# Shaping a minibinder against immunity protein Imm1

The starting design was a helical minibinder of 73 residues, modelled with its second and third helices against immunity protein Imm1 from Pseudomonadota.

Target sequence: MTVSISFNGCTESIVSLKELGEALNRFDEVPQFELWVSAVDGPSMCMLRNCEHAWLMYLRHEGDSGFTSIGKAGQPGNEEYTLSNGQKDEYPVAWCIQVEQCYKAIADFYVNDGARPEWIDWLES

Starting binder: PAERVRARFNREQLEVLRRVFEKSRGASPEDLADALRFVLQLMFDLDEEEAEEFVEILMEIGRDGLEYLIENA

Co-folded model of the target and the binder:
Amino acid sequence: MTVSISFNGCTESIVSLKELGEALNRFDEVPQFELWVSAVDGPSMCMLRNCEHAWLMYLRHEGDSGFTSIGKAGQPGNEEYTLSNGQKDEYPVAWCIQVEQCYKAIADFYVNDGARPEWIDWLES
Amino acid sequence: PAERVRARFNREQLEVLRRVFEKSRGASPEDLADALRFVLQLMFDLDEEEAEEFVEILMEIGRDGLEYLIENA
């Protein structure tokens, strides 16, 4: 499966696990980003990161209401993120999971041809 | 060597490794090893030393050896 990756609005195609690993290593050096991983005409996964705070969104298809990660259920508050267009948005801290877990989920998504990783707690929007 | 793979990884992990071989079809041995190392370390949380050990074992048994383990488990 080929995926399209958009990192802070810059798009590239990934056709191998080697390329995915190299891309994630590069992205990890940047503390704040919006990352989209999309299967052609299929599901997509978004990772938003601000330093140690990160969370995932999964879309079954374009226009889907989607799923969000839940890592700190019951924890109050918001964390700010900077989107690809420079806009700043706040999202619940309750959605955050570890940055490493986000990368694991992205690798899982790629290896399993776009399936939603079952080991993450998801909230359907 | 094959028995070590079966003992270390559960069925879901073996299925993931099978998909790594499938997605690496036609790749050089070096590229396949890199893909295996990436998955073992990132998705399965193996440290560098254990990952290298299993990369060597998985390369030795190959896709066919792995398929056999999955089908005969």

The binder's Val20, Ala35, Phe38 and Val39 gathered around target Leu17, while its Leu42 and Met43 lay along the target helix running through Tyr103 and Asp108. Around this largely nonpolar patch, binder Lys23, Asp31 and Asp45 formed salt bridges with target Asp113, Lys18 and Lys104, respectively.

All structures and binding changes here were predicted by computation, and none was measured. Each trial edited the best binder so far, called the template, and was compared with it.

## Trial 1: Phe38 to Asn

Binder Phe38, in the third helix, rested its ring against target Leu17, Gly21, Leu24 and Ala107. Replacing it with Asn was expected to hurt binding severely. The variant could not be placed reliably on the target. Glycine leaves room on a helix surface for a broad ring, and a small polar amide probably filled that space poorly.

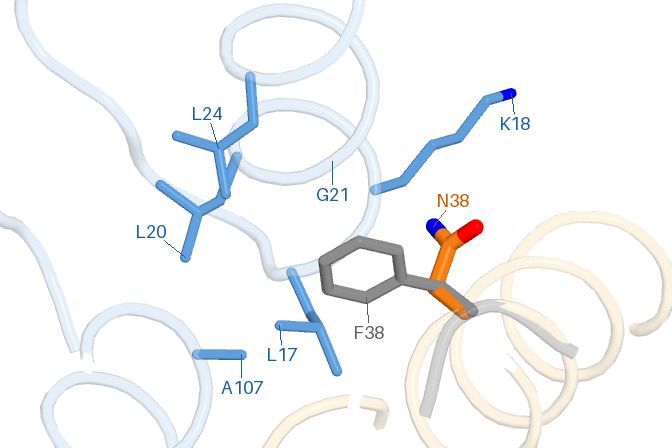
Phe38 to Asn, with the old side chain in gray, the new one in orange, and target residues including Leu17, Gly21 and Leu24 in blue. These views use one predicted model apiece and draw its polar contacts as dashes; the description keeps to bonds found in a majority of the models.

## Trial 2: Val16 to Thr and Phe44 to Leu

Val16, in the binder's second helix, only grazed target Val111, and Phe44, in its third, had no lasting contact with the target. Together, Thr16 and Leu44 were expected to help, and both entered the template.

Thr16 still brushed target Val111, and Leu44 stayed out of the interface. The contacts did not explain the gain, and neither edit could be credited alone.

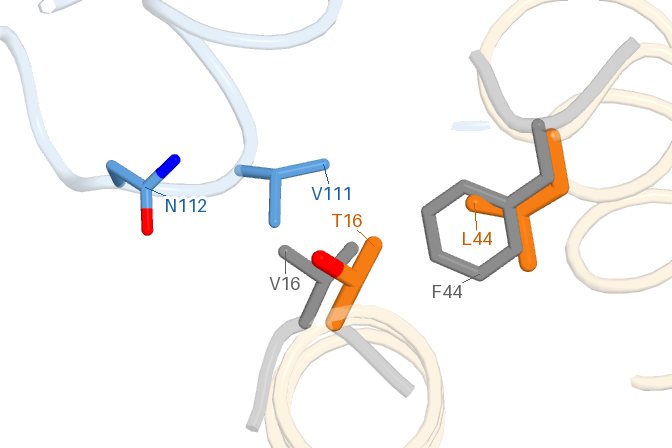
Val16 to Thr and Phe44 to Leu, with target Val111 and Asn112.

## Trial 3: Asp45 to Gln

From the loop after the binder's third helix, Asp45 formed a salt bridge with target Lys104 while lying near the like charge of target Glu100. A neutral Gln here was expected to hurt considerably.

Gln45 found no steady partner, and binder Phe38 lost a contact it had in the template with target Leu20. The attraction to the lysine apparently outweighed any repulsion from the glutamate.

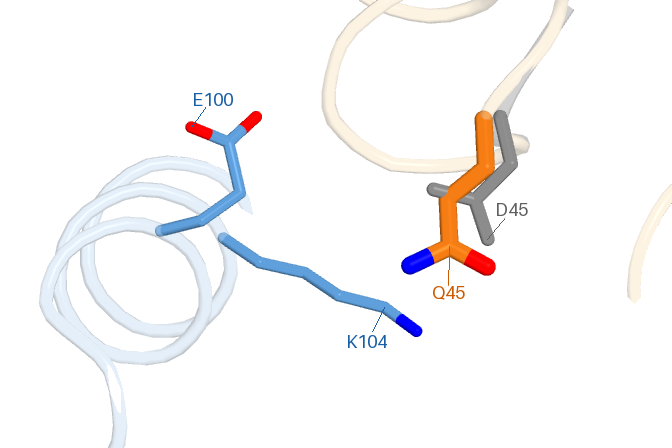
Asp45 to Gln, with target Glu100 and Lys104.

## Trial 4: Met43 to Thr

In the template, Met43 reached from the third helix to target Ala107, Asp108 and Val111. Shortening it to Thr was expected to hurt badly, and no dependable bound arrangement emerged. Threonine is polar and branches close to the backbone, so it probably could not follow the surface as the long, flexible methionine did.

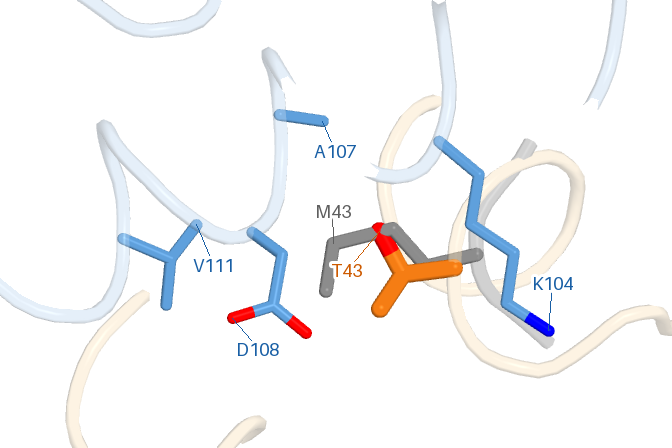
Met43 to Thr, with target Lys104, Ala107, Asp108 and Val111.

## Trial 5: Val39 to Leu and Met43 to Lys

These edits lay a turn apart on the binder's third helix, where Val39 touched target Leu17 and Met43 met target Ala107, Asp108 and Val111. The pair was expected to hurt greatly.

The binder's position became uncertain. The larger leucine may have crowded its neighbours, or lysine may have brought a charge into a partly buried site, but the two effects could not be separated.

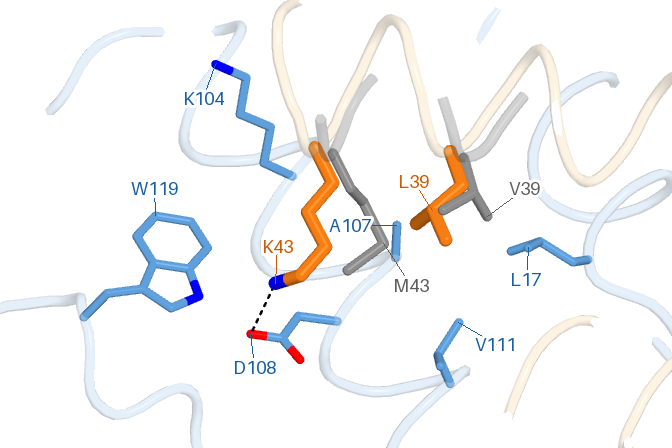
Val39 to Leu and Met43 to Lys, with target residues including Leu17, Ala107, Asp108 and Val111.

## Trial 6: Val20 to Tyr

Binder Val20 leaned on target Leu17 from the second helix. With Tyr in its place, the expected harm to binding was large, and the complex could not be modelled with confidence. A space suited to a compact valine was probably too tight for a phenol ring.

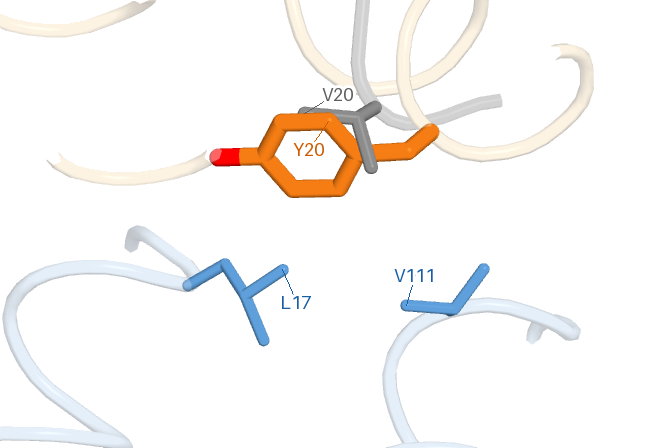
Val20 to Tyr, with target Leu17 and Val111.

## Trial 7: Met43 to Tyr

This edit put an aromatic ring where binder Met43 lay across target Ala107, Asp108 and Val111. It was expected to hurt severely. No trustworthy placement was found from which to read new contacts. Since both the smaller Thr and the bulkier Tyr fared poorly, the site seemed to depend on methionine's slender, adaptable shape.

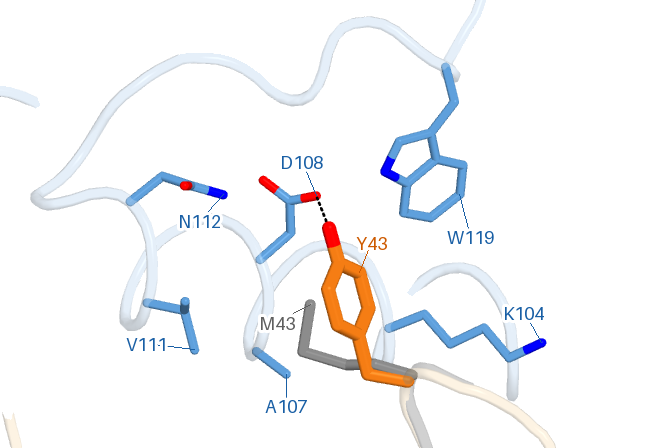
Met43 to Tyr, with target residues including Ala107, Asp108, Val111 and Trp119.

## Trial 8: Asp45 to Leu

Binder Asp45, paired with target Lys104 and close to target Glu100, was exchanged for the nonpolar Leu. The exchange was expected to hurt a great deal, and it left the binding geometry unresolved. Leucine branches much as aspartate does but cannot form a salt bridge. Taken with the Gln result, this suggested that the negative charge mattered.

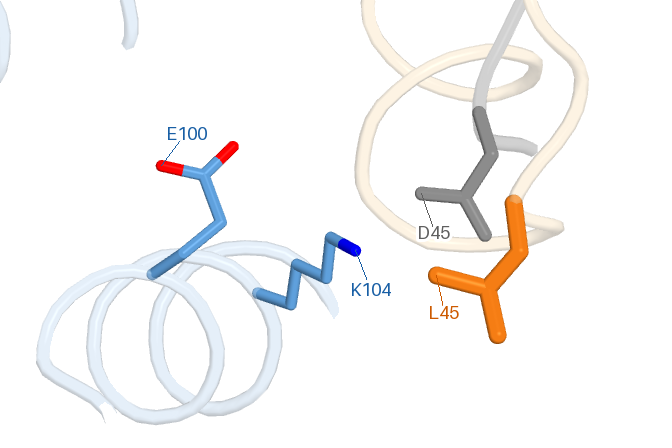
Asp45 to Leu, with target Glu100 and Lys104.

## Trial 9: Phe38 to Tyr and Leu42 to Gln

In the template, Phe38 covered target Leu17, Leu20, Gly21, Leu24 and Ala107, while binder Leu42 lay against target Tyr103 and Lys104. Changing them to Tyr and Gln was expected to hurt sharply.

The variant had no convincing fit to the target. Both edits added polar groups, which are costly to bury without hydrogen-bond partners, although this trial could not apportion the loss between them.

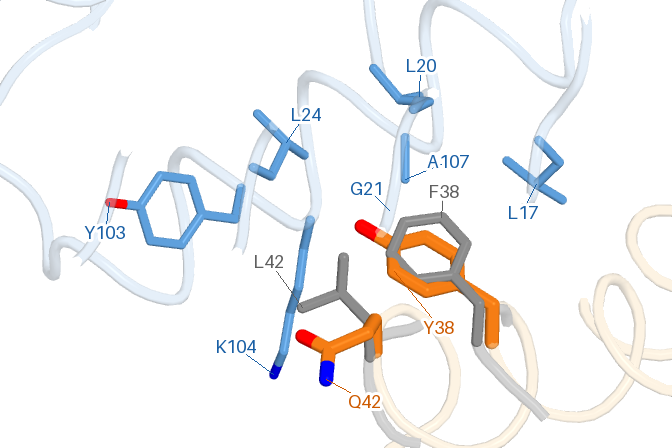
Phe38 to Tyr and Leu42 to Gln, with target residues including Gly21, Leu24, Tyr103 and Lys104.

## Trial 10: Lys23 to Leu

Lys23, in the binder's second helix, ran alongside target Tyr110 and Val111 and formed a salt bridge with target Asp113. Leu at this position was expected to help, and it was carried forward.

Leu23 gave up the salt bridge but kept target Tyr110 and Val111 as neighbours and also reached target Met1 and Leu17. The broader nonpolar contact probably more than repaid the lost ion pair, since salt bridges exposed to water often contribute little.

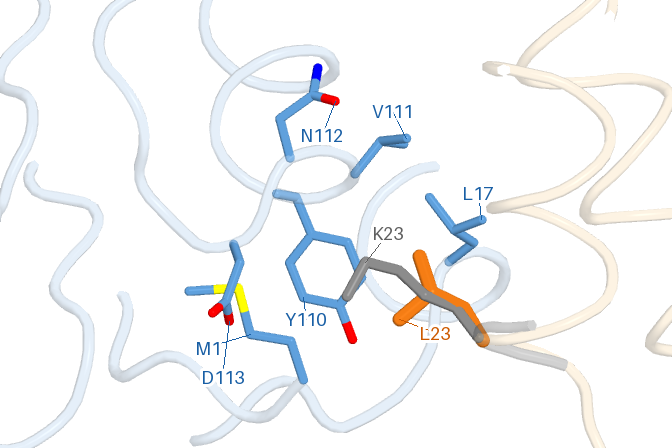
Lys23 to Leu, with target residues including Met1, Leu17, Tyr110, Val111 and Asp113.

## Trial 11: Gln41 to Arg

Although it belonged to the binder's third helix, Gln41 made no persistent contact with the target. Arg was expected neither to help nor to hurt appreciably, so the template kept Gln. The arginine did not engage the target either, which probably explained why the added charge mattered so little.

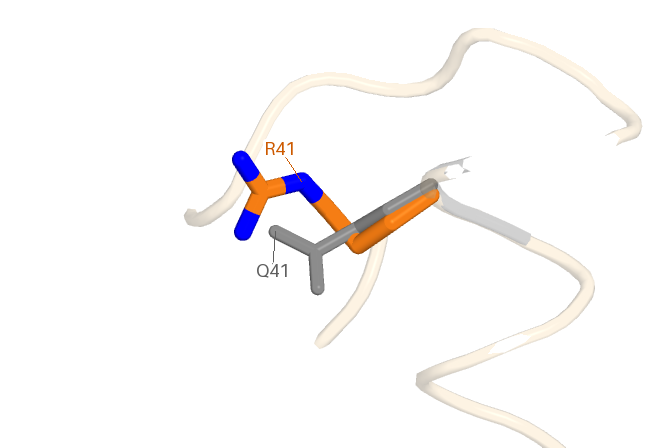
Gln41 to Arg, with no target residue near enough to be drawn.

## Trial 12: Ala35 to Lys

Binder Ala35 set its methyl group against target Leu17 from the third helix. Lengthening it to Lys was expected to hurt heavily, and the bound orientation could no longer be assigned with confidence. Alanine lets helices approach closely, and a long, charged side chain probably had no room beside the target's leucine.

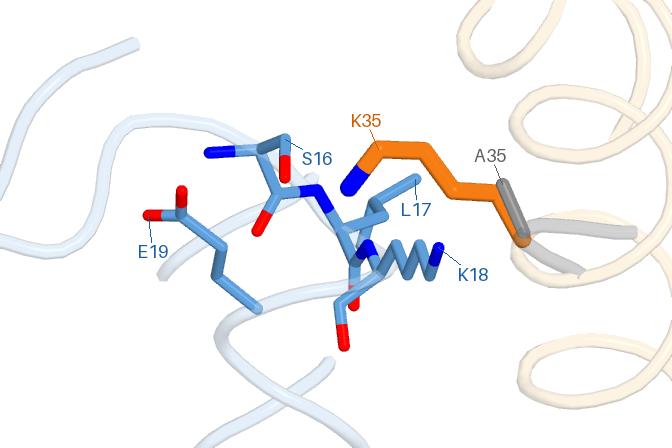
Ala35 to Lys, with the variant laid onto the template's pose beside target Ser16, Leu17, Lys18 and Glu19.

## Trial 13: Phe38 to Tyr

This time the only edit was a hydroxyl added to binder Phe38, whose ring sat among target Leu17, Leu20, Gly21, Leu24 and Ala107. That addition was expected to hurt severely.

Tyr38 retained only the contact with target Gly21. The hydroxyl probably lacked both space and a polar partner, unseating the ring. This edit could therefore have sufficed for the loss in trial 9, leaving the effect of Gln42 unknown.

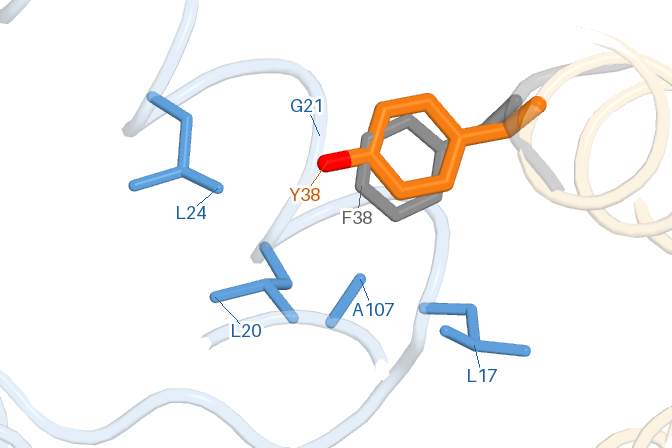
Phe38 to Tyr, with target Leu17, Leu20, Gly21, Leu24 and Ala107.

## Trial 14: Met43 to Phe

Binder Met43, still touching target Ala107, Asp108 and Val111, was replaced by the wholly nonpolar side chain of Phe. The expected damage to binding was again large.

Phe43 touched target Asp108 but lost Ala107 and Val111. Hydrophobicity alone thus seemed insufficient, and a rigid ring probably could not settle where the flexible thioether chain had lain.

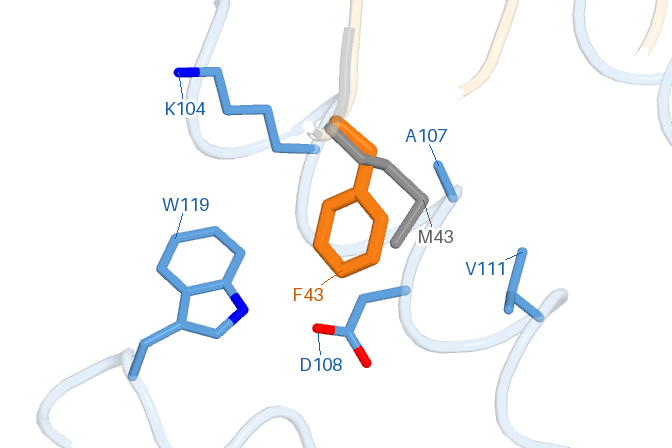
Met43 to Phe, with target Lys104, Ala107, Asp108, Val111 and Trp119.

## Trial 15: Arg19 to Val

Arg19, in the template's second helix, lay against target Val111. Substituting Val was expected to hurt markedly.

Val19 still touched that residue, but binder Leu23, a turn away, lost its contacts with target Met1 and Val111. The long arginine may have helped to seat this helix, and its charge may have suited the nearby target Asp113.

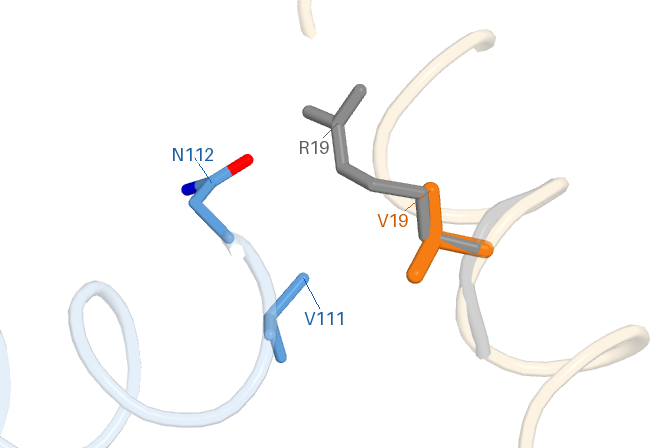
Arg19 to Val, with target Val111 and Asn112.

## Trial 16: Leu42 to Thr

Binder Leu42 met target Tyr103 and Lys104 from the third helix. The smaller Thr was expected to help, and it joined the template.

Thr42 kept the same partners. Elsewhere, binder Arg19 gained a salt bridge with target Asp113, binder Asp34 came near the like charge of target Glu22, and binder Leu23 lost touch with target Met1. A smaller side chain may have let the binder settle differently, although these mixed changes gave no single clear cause.

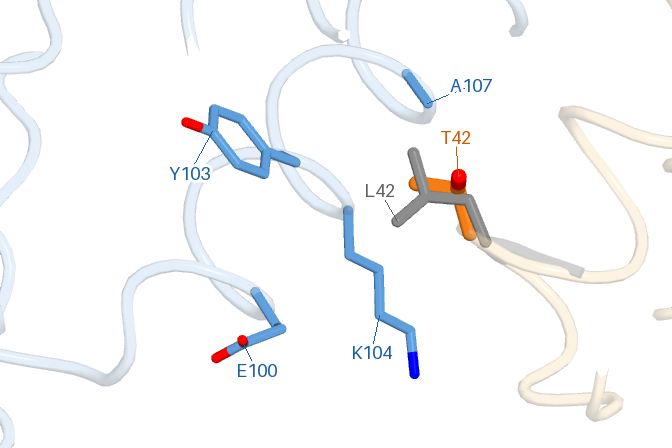
Leu42 to Thr, with target Glu100, Tyr103, Lys104 and Ala107.

## Trial 17: Glu48 to Pro

Glu48, early in the binder's fourth helix, had no regular partner on the target. Pro was expected to leave binding about the same and was not adopted.

Pro48 also stayed clear of the target. Binder Arg19 traded its salt bridge with target Asp113 and its hydrogen bond to the backbone of target Val111 for a hydrogen bond to target Asn112. Proline is often tolerated near the start of a helix, which may explain the lack of a penalty.

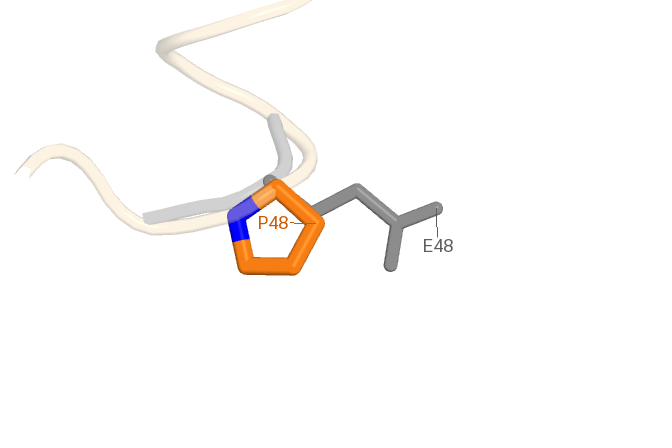
Glu48 to Pro, with no target residue close enough to be shown.

## The resulting design

The best design was the template from trial 16, carrying Val16 to Thr, Lys23 to Leu, Leu42 to Thr and Phe44 to Leu. Together these edits were expected to help greatly relative to the start, and the interface was predicted with confidence.

Final binder: PAERVRARFNREQLETLRRVFELSRGASPEDLADALRFVLQTMLDLDEEEAEEFVEILMEIGRDGLEYLIENA

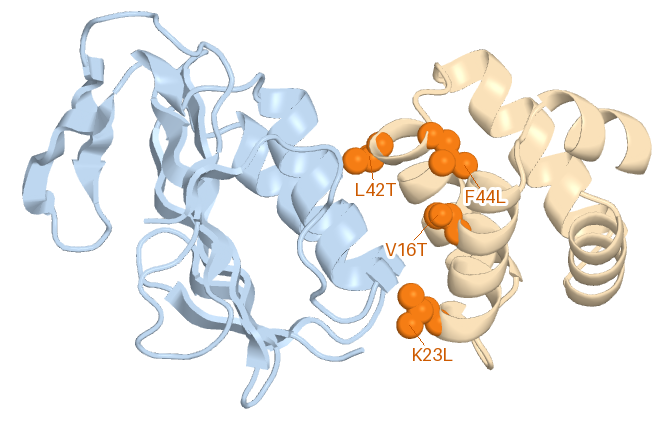
The whole final complex, with the target in pale blue, the binder in pale orange, and side chains that differ from the start as orange spheres.

## What Imm1 wants from a binder

The predictions favored a closely fitted nonpolar centre. Binder position 38 called for Phe, lying over target Gly21 among Leu17, Leu20, Leu24 and Ala107. Position 43 called for a flexible Met against target Ala107, Asp108 and Val111. The binder's compact Val20, Ala35 and Val39 surrounded target Leu17, and Leu at 23 linked that patch to target Tyr110 and Val111. At 42, Thr was preferred to Leu beside target Tyr103 and Lys104.

At the rim, the predictions favored binder Asp45 opposite target Lys104, and binder Arg19 beside target Val111 and Asp113. Binder Asp31 also paired with target Lys18, though no trial tested it.

The changes to avoid, by these predictions, were bulky side chains at binder positions 20 and 35, polar groups at 38, rings or a short branched residue at 43, and removal of the charged side chains at 19 and 45.